# Substitutions in a minibinder for a bacterial helicase-domain protein

The target is a bacterial protein containing a helicase superfamily 3 single-stranded DNA/RNA virus domain. Its binding site centers on a C-terminal stretch that mixes acidic, aromatic and aliphatic side chains, with contributions from a nearby helix and strands.

Target sequence: MYRDAEFASSWRDMEVVYMFGKTGSGKTRSVMDKYGYGNCYRVTDYKHPFDTYDGQDVLIFEEFRGGLKHGDMLNYLDGYPLLLPCRYFNRQACFTKVFILTNIPPDSQYLNVDRESREAFFRRIHKVIEFGENGTRSEWPSVYAYIHRYDWANDSDSEFVEQMEL

Starting minibinder, 87 residues: VSYAARVADMTPEEIEEDLELIERIAGYNVELSRRAAEELSVEALLELMRGAKGALEEEGIPLTFENVRDRYLRLVSRALRVKRRRQ

Modelled complex:
Amino acid sequence: MYRDAEFASSWRDMEVVYMFGKTGSGKTRSVMDKYGYGNCYRVTDYKHPFDTYDGQDVLIFEEFRGGLKHGDMLNYLDGYPLLLPCRYFNRQACFTKVFILTNIPPDSQYLNVDRESREAFFRRIHKVIEFGENGTRSEWPSVYAYIHRYDWANDSDSEFVEQMEL
Amino acid sequence: VSYAARVADMTPEEIEEDLELIERIAGYNVELSRRAAEELSVEALLELMRGAKGALEEEGIPLTFENVRDRYLRLVSRALRVKRRRQ
């Protein structure tokens, strides 16, 4: 109740992390072990996502594959004061950390929305982490960096491609 | 660096395996893969896949899915730039 009043009048400094990899790669465990189970709220029902939200600092979107409308998702990822929709009474958004957990890369989300609108979703994501099949983890500081990770080539690759009939 | 044999030397089984791999990889960069499918021939895509695998083998880098995917998509990105420049 007292925390609700504080968050209703101030902008939150948000950290949004997109984590993708195969089911069972340890994504959820990595977050919950780091922040503590009691500090995390897991969204697993996308029809009524926040019905049991109770002011937790860490929000986890489990198995996220566009389960929320694009515009609503943008609101959940920014730091403006927000009353979360719940069936019985709305709850004040108090989270400052959001983890989007899925098995698809970030540029595969919201393919039904125009590119410029999809970029609004990308700009709200502050880190992308891939959980590889061999237990490796790769990180990018933005969705843009992730998308453009292939925009370079060494001299050997460049020479090979230059010799191809394309 | 030694790149893989040309597509003409591939067995039907090798071709099918690489095409399935290319399709799986497409989900990891939808925009780049869409452009590749529109602008490059299947033969070119197979040559890029064989080149990616060959380069990794010569460099002593394991042919894990992620290593092959990343090298292949890097070659695809370069190929699209080269093709546009030649037009």
């Amino acid at each position: 109740m007292y925390r609700d009043a504080e968050f209703a009048s101030s902008w939150r400094d948000m950290e949004v992390v997109y984590m993708f990899g195969k089911t069972g790669s340890g994504k959820t465990r990595s977050v919950m072990d780091k922040y503590g189970y009691g500090n995390c709220y897991r969204v697993t029902d996308y029809k009524h996502p926040f019905d049991t939200y109770d002011g937790q600092d860490v929000l986890i979107f489990e198995e996220f594959r566009g389960g929320l409308k694009h515009g609503d998702m943008l609101n959940y990822l920014d730091g403006y004061p927000l009353l979360l929709p719940c069936r019985y009474f709305n709850r004040q958004a108090c989270f400052t950390k959001v983890f989007i957990l899925t098995n698809i890369p970030p540029d595969s989300q919201y393919l039904n929305v125009d590119r410029e609108s999809r970029e609004a979703f990308f700009r709200r994501i502050h880190k992308v982490i891939e959980f590889g099949e061999n237990g490796t983890r790769s990180e990018w500081p933005s969705v843009y960096a992730y998308i453009h990770r292939y925009d370079w080539a060494n001299d050997s690759d460049s020479e090979f491609v230059e010799q191809m009939e394309l | 660096v030694s790149y893989a044999a040309r597509v003409a030397d591939m067995t039907p089984e090798e071709i099918e395996e690489d095409l399935e791999l290319i399709e799986r990889i497409a989900g990891y960069n939808v925009e780049l893969s869409r452009r590749a499918a529109e602008e490059l021939s299947v033969e070119a895509l197979l040559e890029l896949m064989r080149g990616a695998k060959g380069a990794l083998e010569e460099e002593g880098i394991p042919l894990t899915f992620e290593n092959v995917r990343d090298r292949y998509l890097r070659l695809v990105s370069r190929a699209l730039r080269v093709k546009r420049r030649r037009q």

Nothing here has been tested at the bench: all structures and binding effects are a model's predictions. Each candidate is made from the best design so far and compared with it.

## Candidate 1: p.Asn29Gly/p.Leu73Met/p.Arg78Leu

What happens when a loop gains glycine and helix 4 gains methionine and leucine?

Result: The modelled interaction gets stronger, and all three substitutions carry forward. Binder Leu78 keeps arginine's contacts with target Ala153, Ser158 and Val161 and adds Asp157. Binder Met73 still rests against target Tyr150, while Gly29 gives up a hydrogen bond to the target's Ile147 backbone. Leucine may suit its partly nonpolar patch, but no substitution can be credited separately.

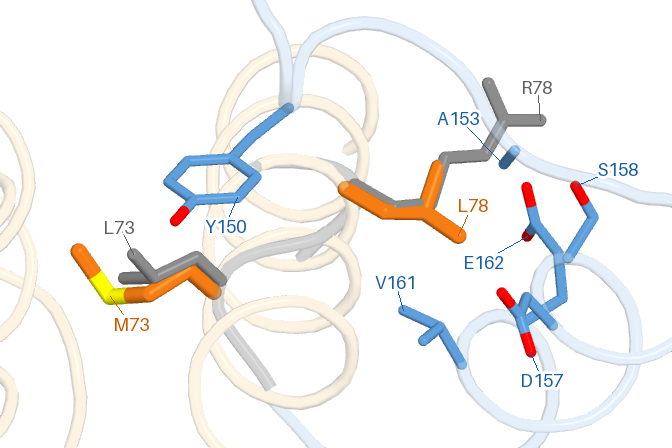
Binder p.Arg78Leu and p.Leu73Met, with old side chains gray and new ones orange, beside target residues in blue, including Tyr150, Ala153 and Val161. Throughout, dashed lines are the polar contacts of just the one model drawn; the discussion ignores those that don't recur across predictions.

## Candidate 2: p.Val1Leu

Does a longer branched side chain at the binder's N-terminus matter?

Result: It is predicted to be tolerated, leaving binding about level, and is not kept. Binder Val1 only grazes target Gln163, whereas leucine settles against target Phe160. An added hydrophobic contact need not bring a gain.

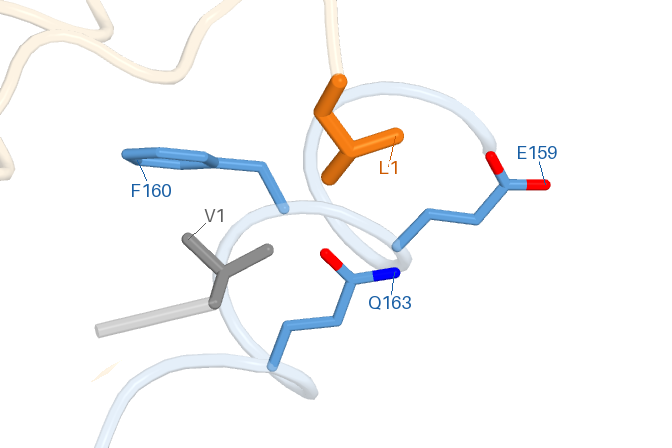
Binder p.Val1Leu near target Glu159, Phe160 and Gln163, with the old binder overlaid on the new pose.

## Candidate 3: p.Arg24Glu

What does reversing a charge in helix 1 do?

Result: Computed binding goes down, so arginine stays. Binder Arg24 lies just within reach of target Glu133, while glutamate finds no lasting partner. Binder Tyr28 also loses its backbone hydrogen bond to target Arg149. A negative charge is probably less welcome near the target's glutamate.

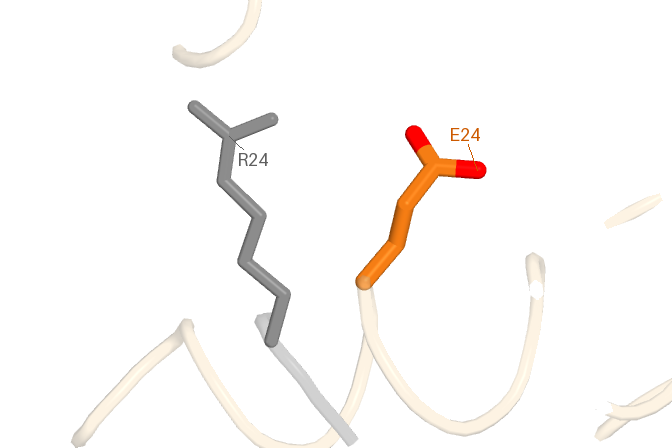
Binder p.Arg24Glu, with the old binder overlaid on the new pose and no target residue near enough to draw.

## Candidate 4: p.Glu59Arg/p.Glu66Val

How does the binder respond when glutamates in helices 3 and 4 become arginine and valine?

Result: The pair is predicted to be severely damaging and is dropped. Beforehand, binder Glu59 brushes target Asn154, and binder Glu66 lies against target Gly132 and Glu133, hydrogen-bonding to the latter's backbone despite nearby negative charges. The variant cannot be placed reliably on the target, so there are no new contacts to interpret.

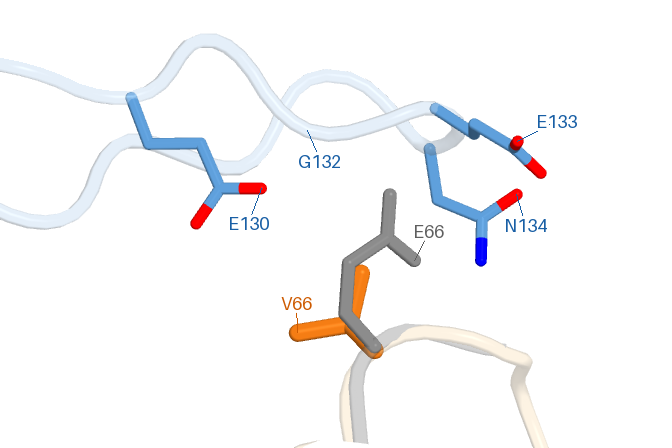
Binder p.Glu66Val, overlaid on the earlier design's pose, near target Glu130, Gly132, Glu133 and Asn134.

## Candidate 5: p.Glu59Met/p.Arg71Tyr/p.Leu78Met

What follows from methionine in helix 3, with tyrosine and another methionine in helix 4?

Result: This candidate is predicted to bind far more weakly and is set aside. Binder Tyr71 hydrogen-bonds to target Asp157 where arginine made a salt bridge, and binder Arg74 and Arg86 lose their bridges to target Asp157 and Glu162. Binder Met78 trades target Ala153 for Asp155, while Met59 has no stable contact. Lost charge pairing on this acidic surface is a plausible cause.

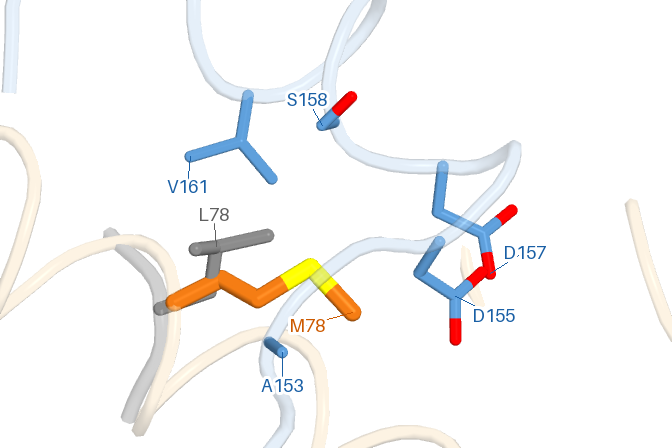
Binder p.Leu78Met among target Ala153, Asp155, Asp157, Ser158 and Val161.

## Candidate 6: p.Glu47Gln

What if a helix 3 carboxylate becomes a neutral amide?

Result: The modelled interaction gets weaker, and glutamate is retained. Both binder side chains lean on target Met164, so the local contacts do not explain the decline.

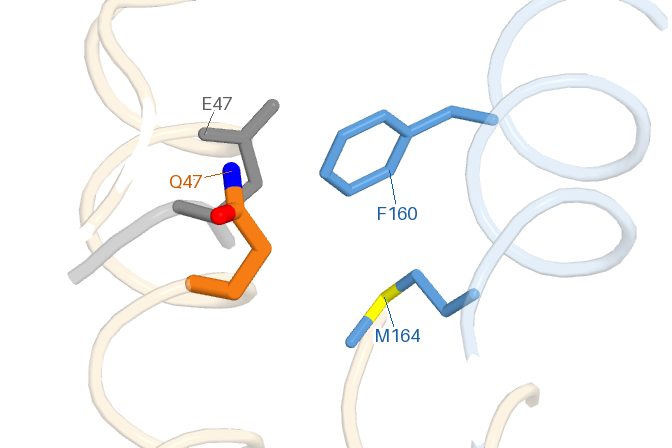
Binder p.Glu47Gln beside target Phe160 and Met164.

## Candidate 7: p.Ala44Leu/p.Gly51His

How does enlarging two small residues in helix 3 play out?

Result: Computed binding goes down, and neither is kept. Both binder positions go from glancing to closer contact: Leu44 meets target Met164 and Leu166, while His51 meets target Phe160 and hydrogen-bonds to Asp157. However, binder Leu75 loses target Phe160, suggesting that the added bulk disturbs existing packing.

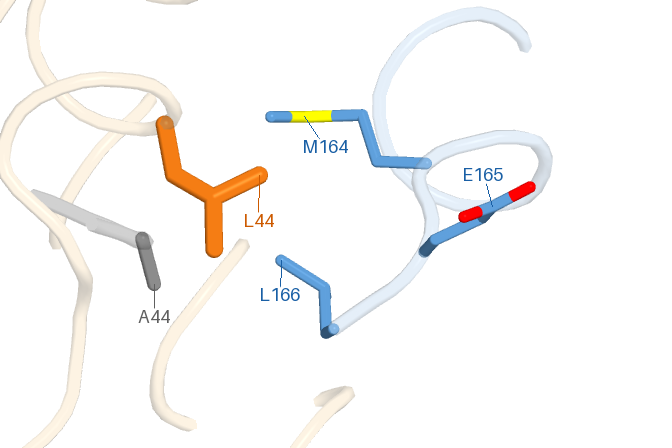
Binder p.Ala44Leu beside target Met164, Glu165 and Leu166.

## Candidate 8: p.Val1Met

What does flexible, unbranched methionine do at the N-terminus?

Result: The design is predicted to bind more tightly and becomes the best design so far. Binder residue 1 merely exchanges a faint contact with target Gln163 for one with Glu159. The contacts leave unexplained why methionine helps where leucine does not.

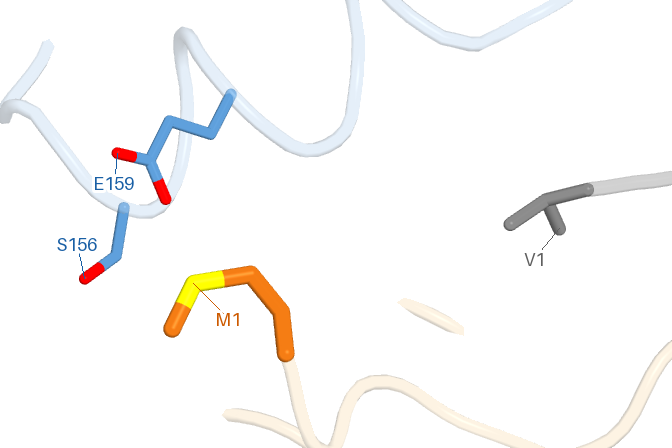
Binder p.Val1Met near target Ser156 and Glu159, with the old binder overlaid on the new pose.

## Candidate 9: p.Gly51Ala/p.Met73Phe

What comes of adding a methyl group in helix 3 and an aromatic ring in helix 4?

Result: Computed binding goes down sharply, and the pair is discarded. Binder Ala51 engages target Phe160 more than glycine does, and binder Phe73 keeps methionine's partner, target Tyr150. Elsewhere, binder Tyr28 loses target Phe20, and binder Tyr3 loses its hydrogen bond to the target's Asp157 backbone. Either larger side chain may unsettle the wider fit.

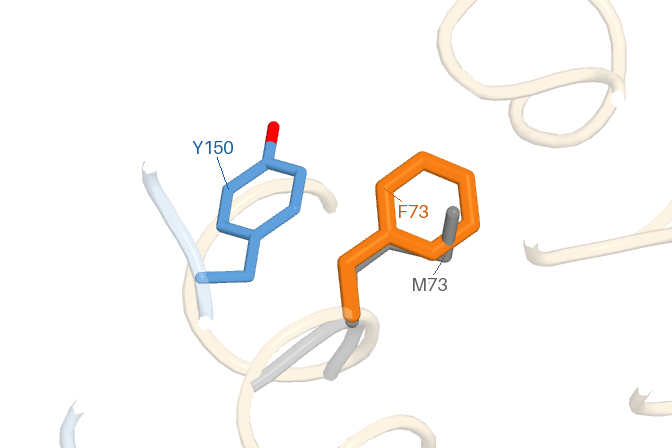
Binder p.Met73Phe beside target Tyr150.

## Candidate 10: p.Glu47Gln/p.Glu66Met/p.Asp70Ser

What is the effect of neutralizing three acidic residues in helices 3 and 4?

Result: The modelled interaction gets much weaker, so all three acids stay. Binder Gln47 still touches target Met164, but Met66 lacks glutamate's hydrogen bond to the target's Glu133 backbone. Binder Ser70 scarcely reaches target Tyr150, losing aspartate's hydrogen bond and packing. These losses may add to the cost seen with p.Glu47Gln alone.

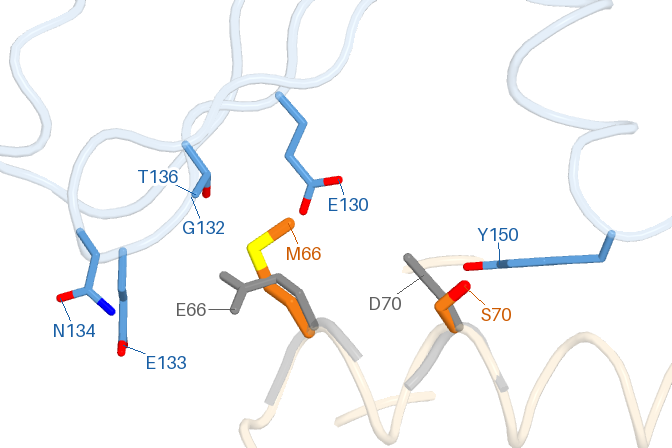
Binder p.Glu66Met and p.Asp70Ser near target Glu130, Gly132, Glu133 and Tyr150.

## Candidate 11: p.Arg69Gln/p.Arg71Lys/p.Arg81Glu

How does helix 4 fare with three arginines replaced?

Result: The combination is predicted to be highly damaging and is not adopted. Binder Lys71 preserves the salt bridge to target Asp157, but Gln69 loses the one to target Glu130. Binder Glu81 loses arginine's light contacts around target Asp151, and the binder shifts position. Reduced positive charge probably suits this acidic site poorly.

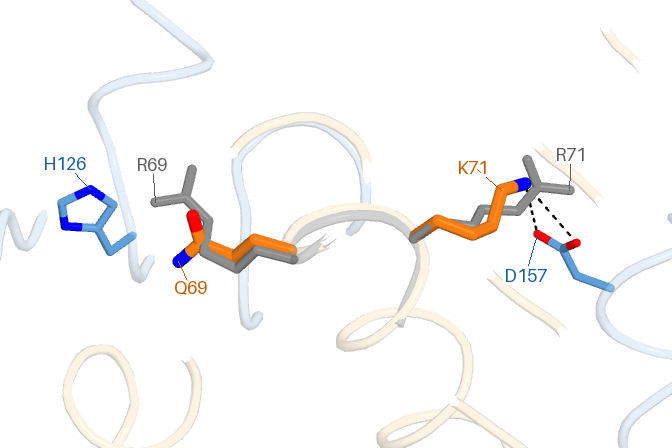
Binder p.Arg71Lys and p.Arg69Gln near target His126 and Asp157, with the old binder overlaid on the new pose.

## Candidate 12: p.Arg69Asn/p.Leu75Ile

What about a short amide and a beta-branched side chain in helix 4?

Result: Far weaker binding is predicted, and neither carries forward. Binder Ile75 retains leucine's contacts with target Asp157 and Phe160, whereas Asn69 forfeits the salt bridge to target Glu130. Binder Tyr28 also parts from target Phe20. The loss shared with candidate 11 suggests that the bridge matters, although binder Arg69 is never changed alone.

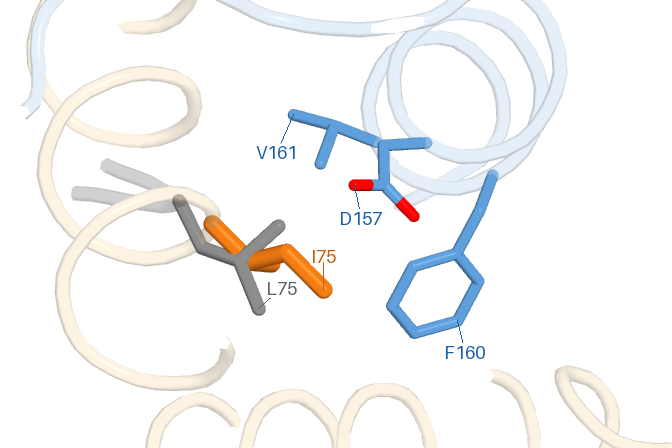
Binder p.Leu75Ile beside target Asp157, Phe160 and Val161.

## Candidate 13: p.Asp70Phe

What happens when an aromatic ring replaces the helix 4 aspartate facing target Tyr150?

Result: Computed binding goes down steeply, so aspartate remains. Binder Phe70 lies against target Arg149 and Tyr150 but cannot reproduce the hydrogen bond to that tyrosine, and binder Tyr28 again loses target Phe20. Serine also lacks this bond, which suggests that the position needs a well-placed polar group.

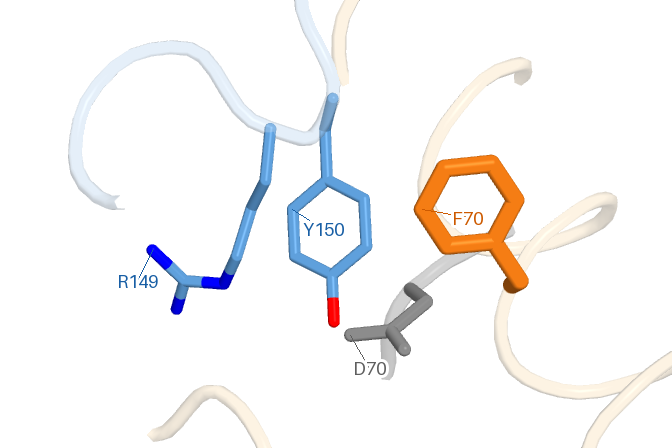
Binder p.Asp70Phe beside target Arg149 and Tyr150.

## Candidate 14: p.Gly27Pro/p.Val30Ile

How do proline in helix 1 and isoleucine in helix 2 affect the interface?

Result: Together they are predicted to be advantageous, and both are kept. The old binder residues only skim target Ser108; now Pro27 makes a backbone hydrogen bond to it and Ile30 nestles against it. Binder Arg74 also gains contact with target Tyr150. A stiffer backbone and a longer side chain may secure this edge, though their contributions cannot be separated.

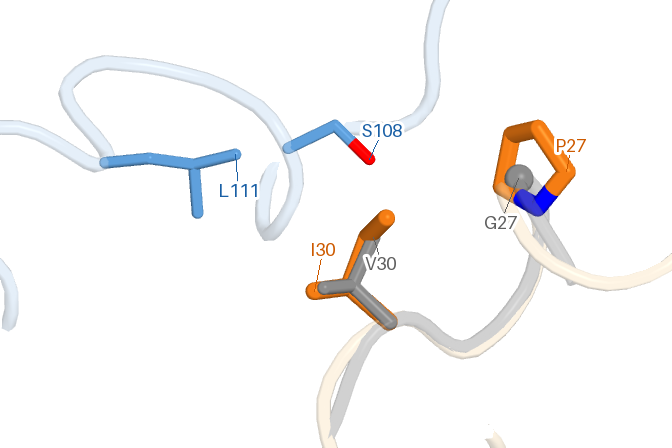
Binder p.Val30Ile and p.Gly27Pro near target Ser108 and Leu111.

## Candidate 15: p.Ala8Glu/p.Arg35Glu/p.Ala44Val

What do glutamates in a loop and helix 2 do alongside valine in helix 3?

Result: The candidate is predicted to bind more weakly and is left behind. Binder positions 8 and 35 have no persistent target contact before or after. Binder Val44 presses on target Leu166, which alanine only brushes, while binder Arg74 loses target Tyr150. Extra negative charge or bulk could be responsible.

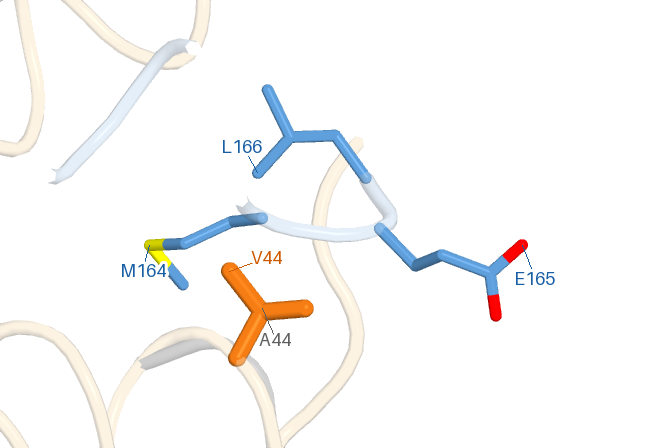
Binder p.Ala44Val beside target Met164, Glu165 and Leu166.

## The resulting design

Candidate 14 is the best overall, carrying p.Val1Met/p.Gly27Pro/p.Asn29Gly/p.Val30Ile/p.Leu73Met/p.Arg78Leu. It is predicted to bind far more tightly than the starting design, and its interface is modelled with confidence.

Final sequence: MSYAARVADMTPEEIEEDLELIERIAPYGIELSRRAAEELSVEALLELMRGAKGALEEEGIPLTFENVRDRYMRLVSLALRVKRRRQ

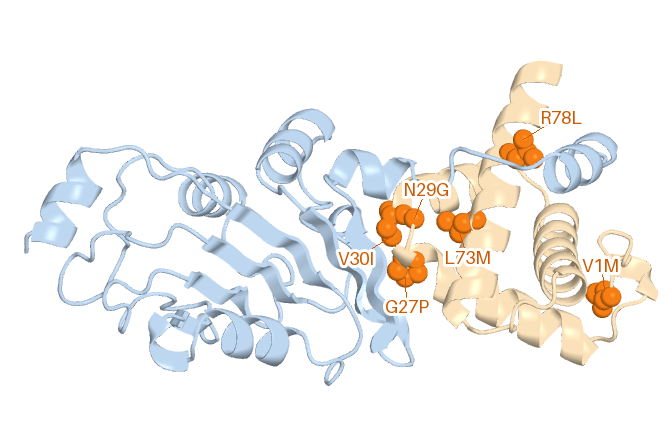
The whole final complex, with the target pale blue, the binder pale orange and side chains that differ from the start as orange spheres.

## What this target wants from a binder

The predictions favor a helix 4 that answers the target's acids with positive charge: binder Arg69 pairs with target Glu130, Arg71 and Arg74 with target Asp157, and Arg85 and Arg86 with target Glu162. They also favor keeping certain binder acids: Asp70, which hydrogen-bonds to target Tyr150, Glu47 beside target Met164, and probably Glu66, which bonds to the target's Glu133 backbone.

Nonpolar side chains fill out the modelled interface, with binder Met73 on target Tyr150, Leu75 on target Phe160, Leu78 and Val82 on target Val161, and Leu48 on target Met164. Binder Pro27 and Ile30 are favored as a pair beside target Ser108, and binder Met1 is favored without an evident structural reason.

The predictions argue against removing helix 4 salt bridges, placing glutamate at binder position 24, or trading the hydrogen bonds at binder positions 66 and 70 for nonpolar contact. Enlarging binder positions 44 and 51 also looks unfavorable, though it is tried only in combinations. Finally, they favor preserving binder Tyr28 against target Phe20, a contact that disappears in several of the steepest computed declines.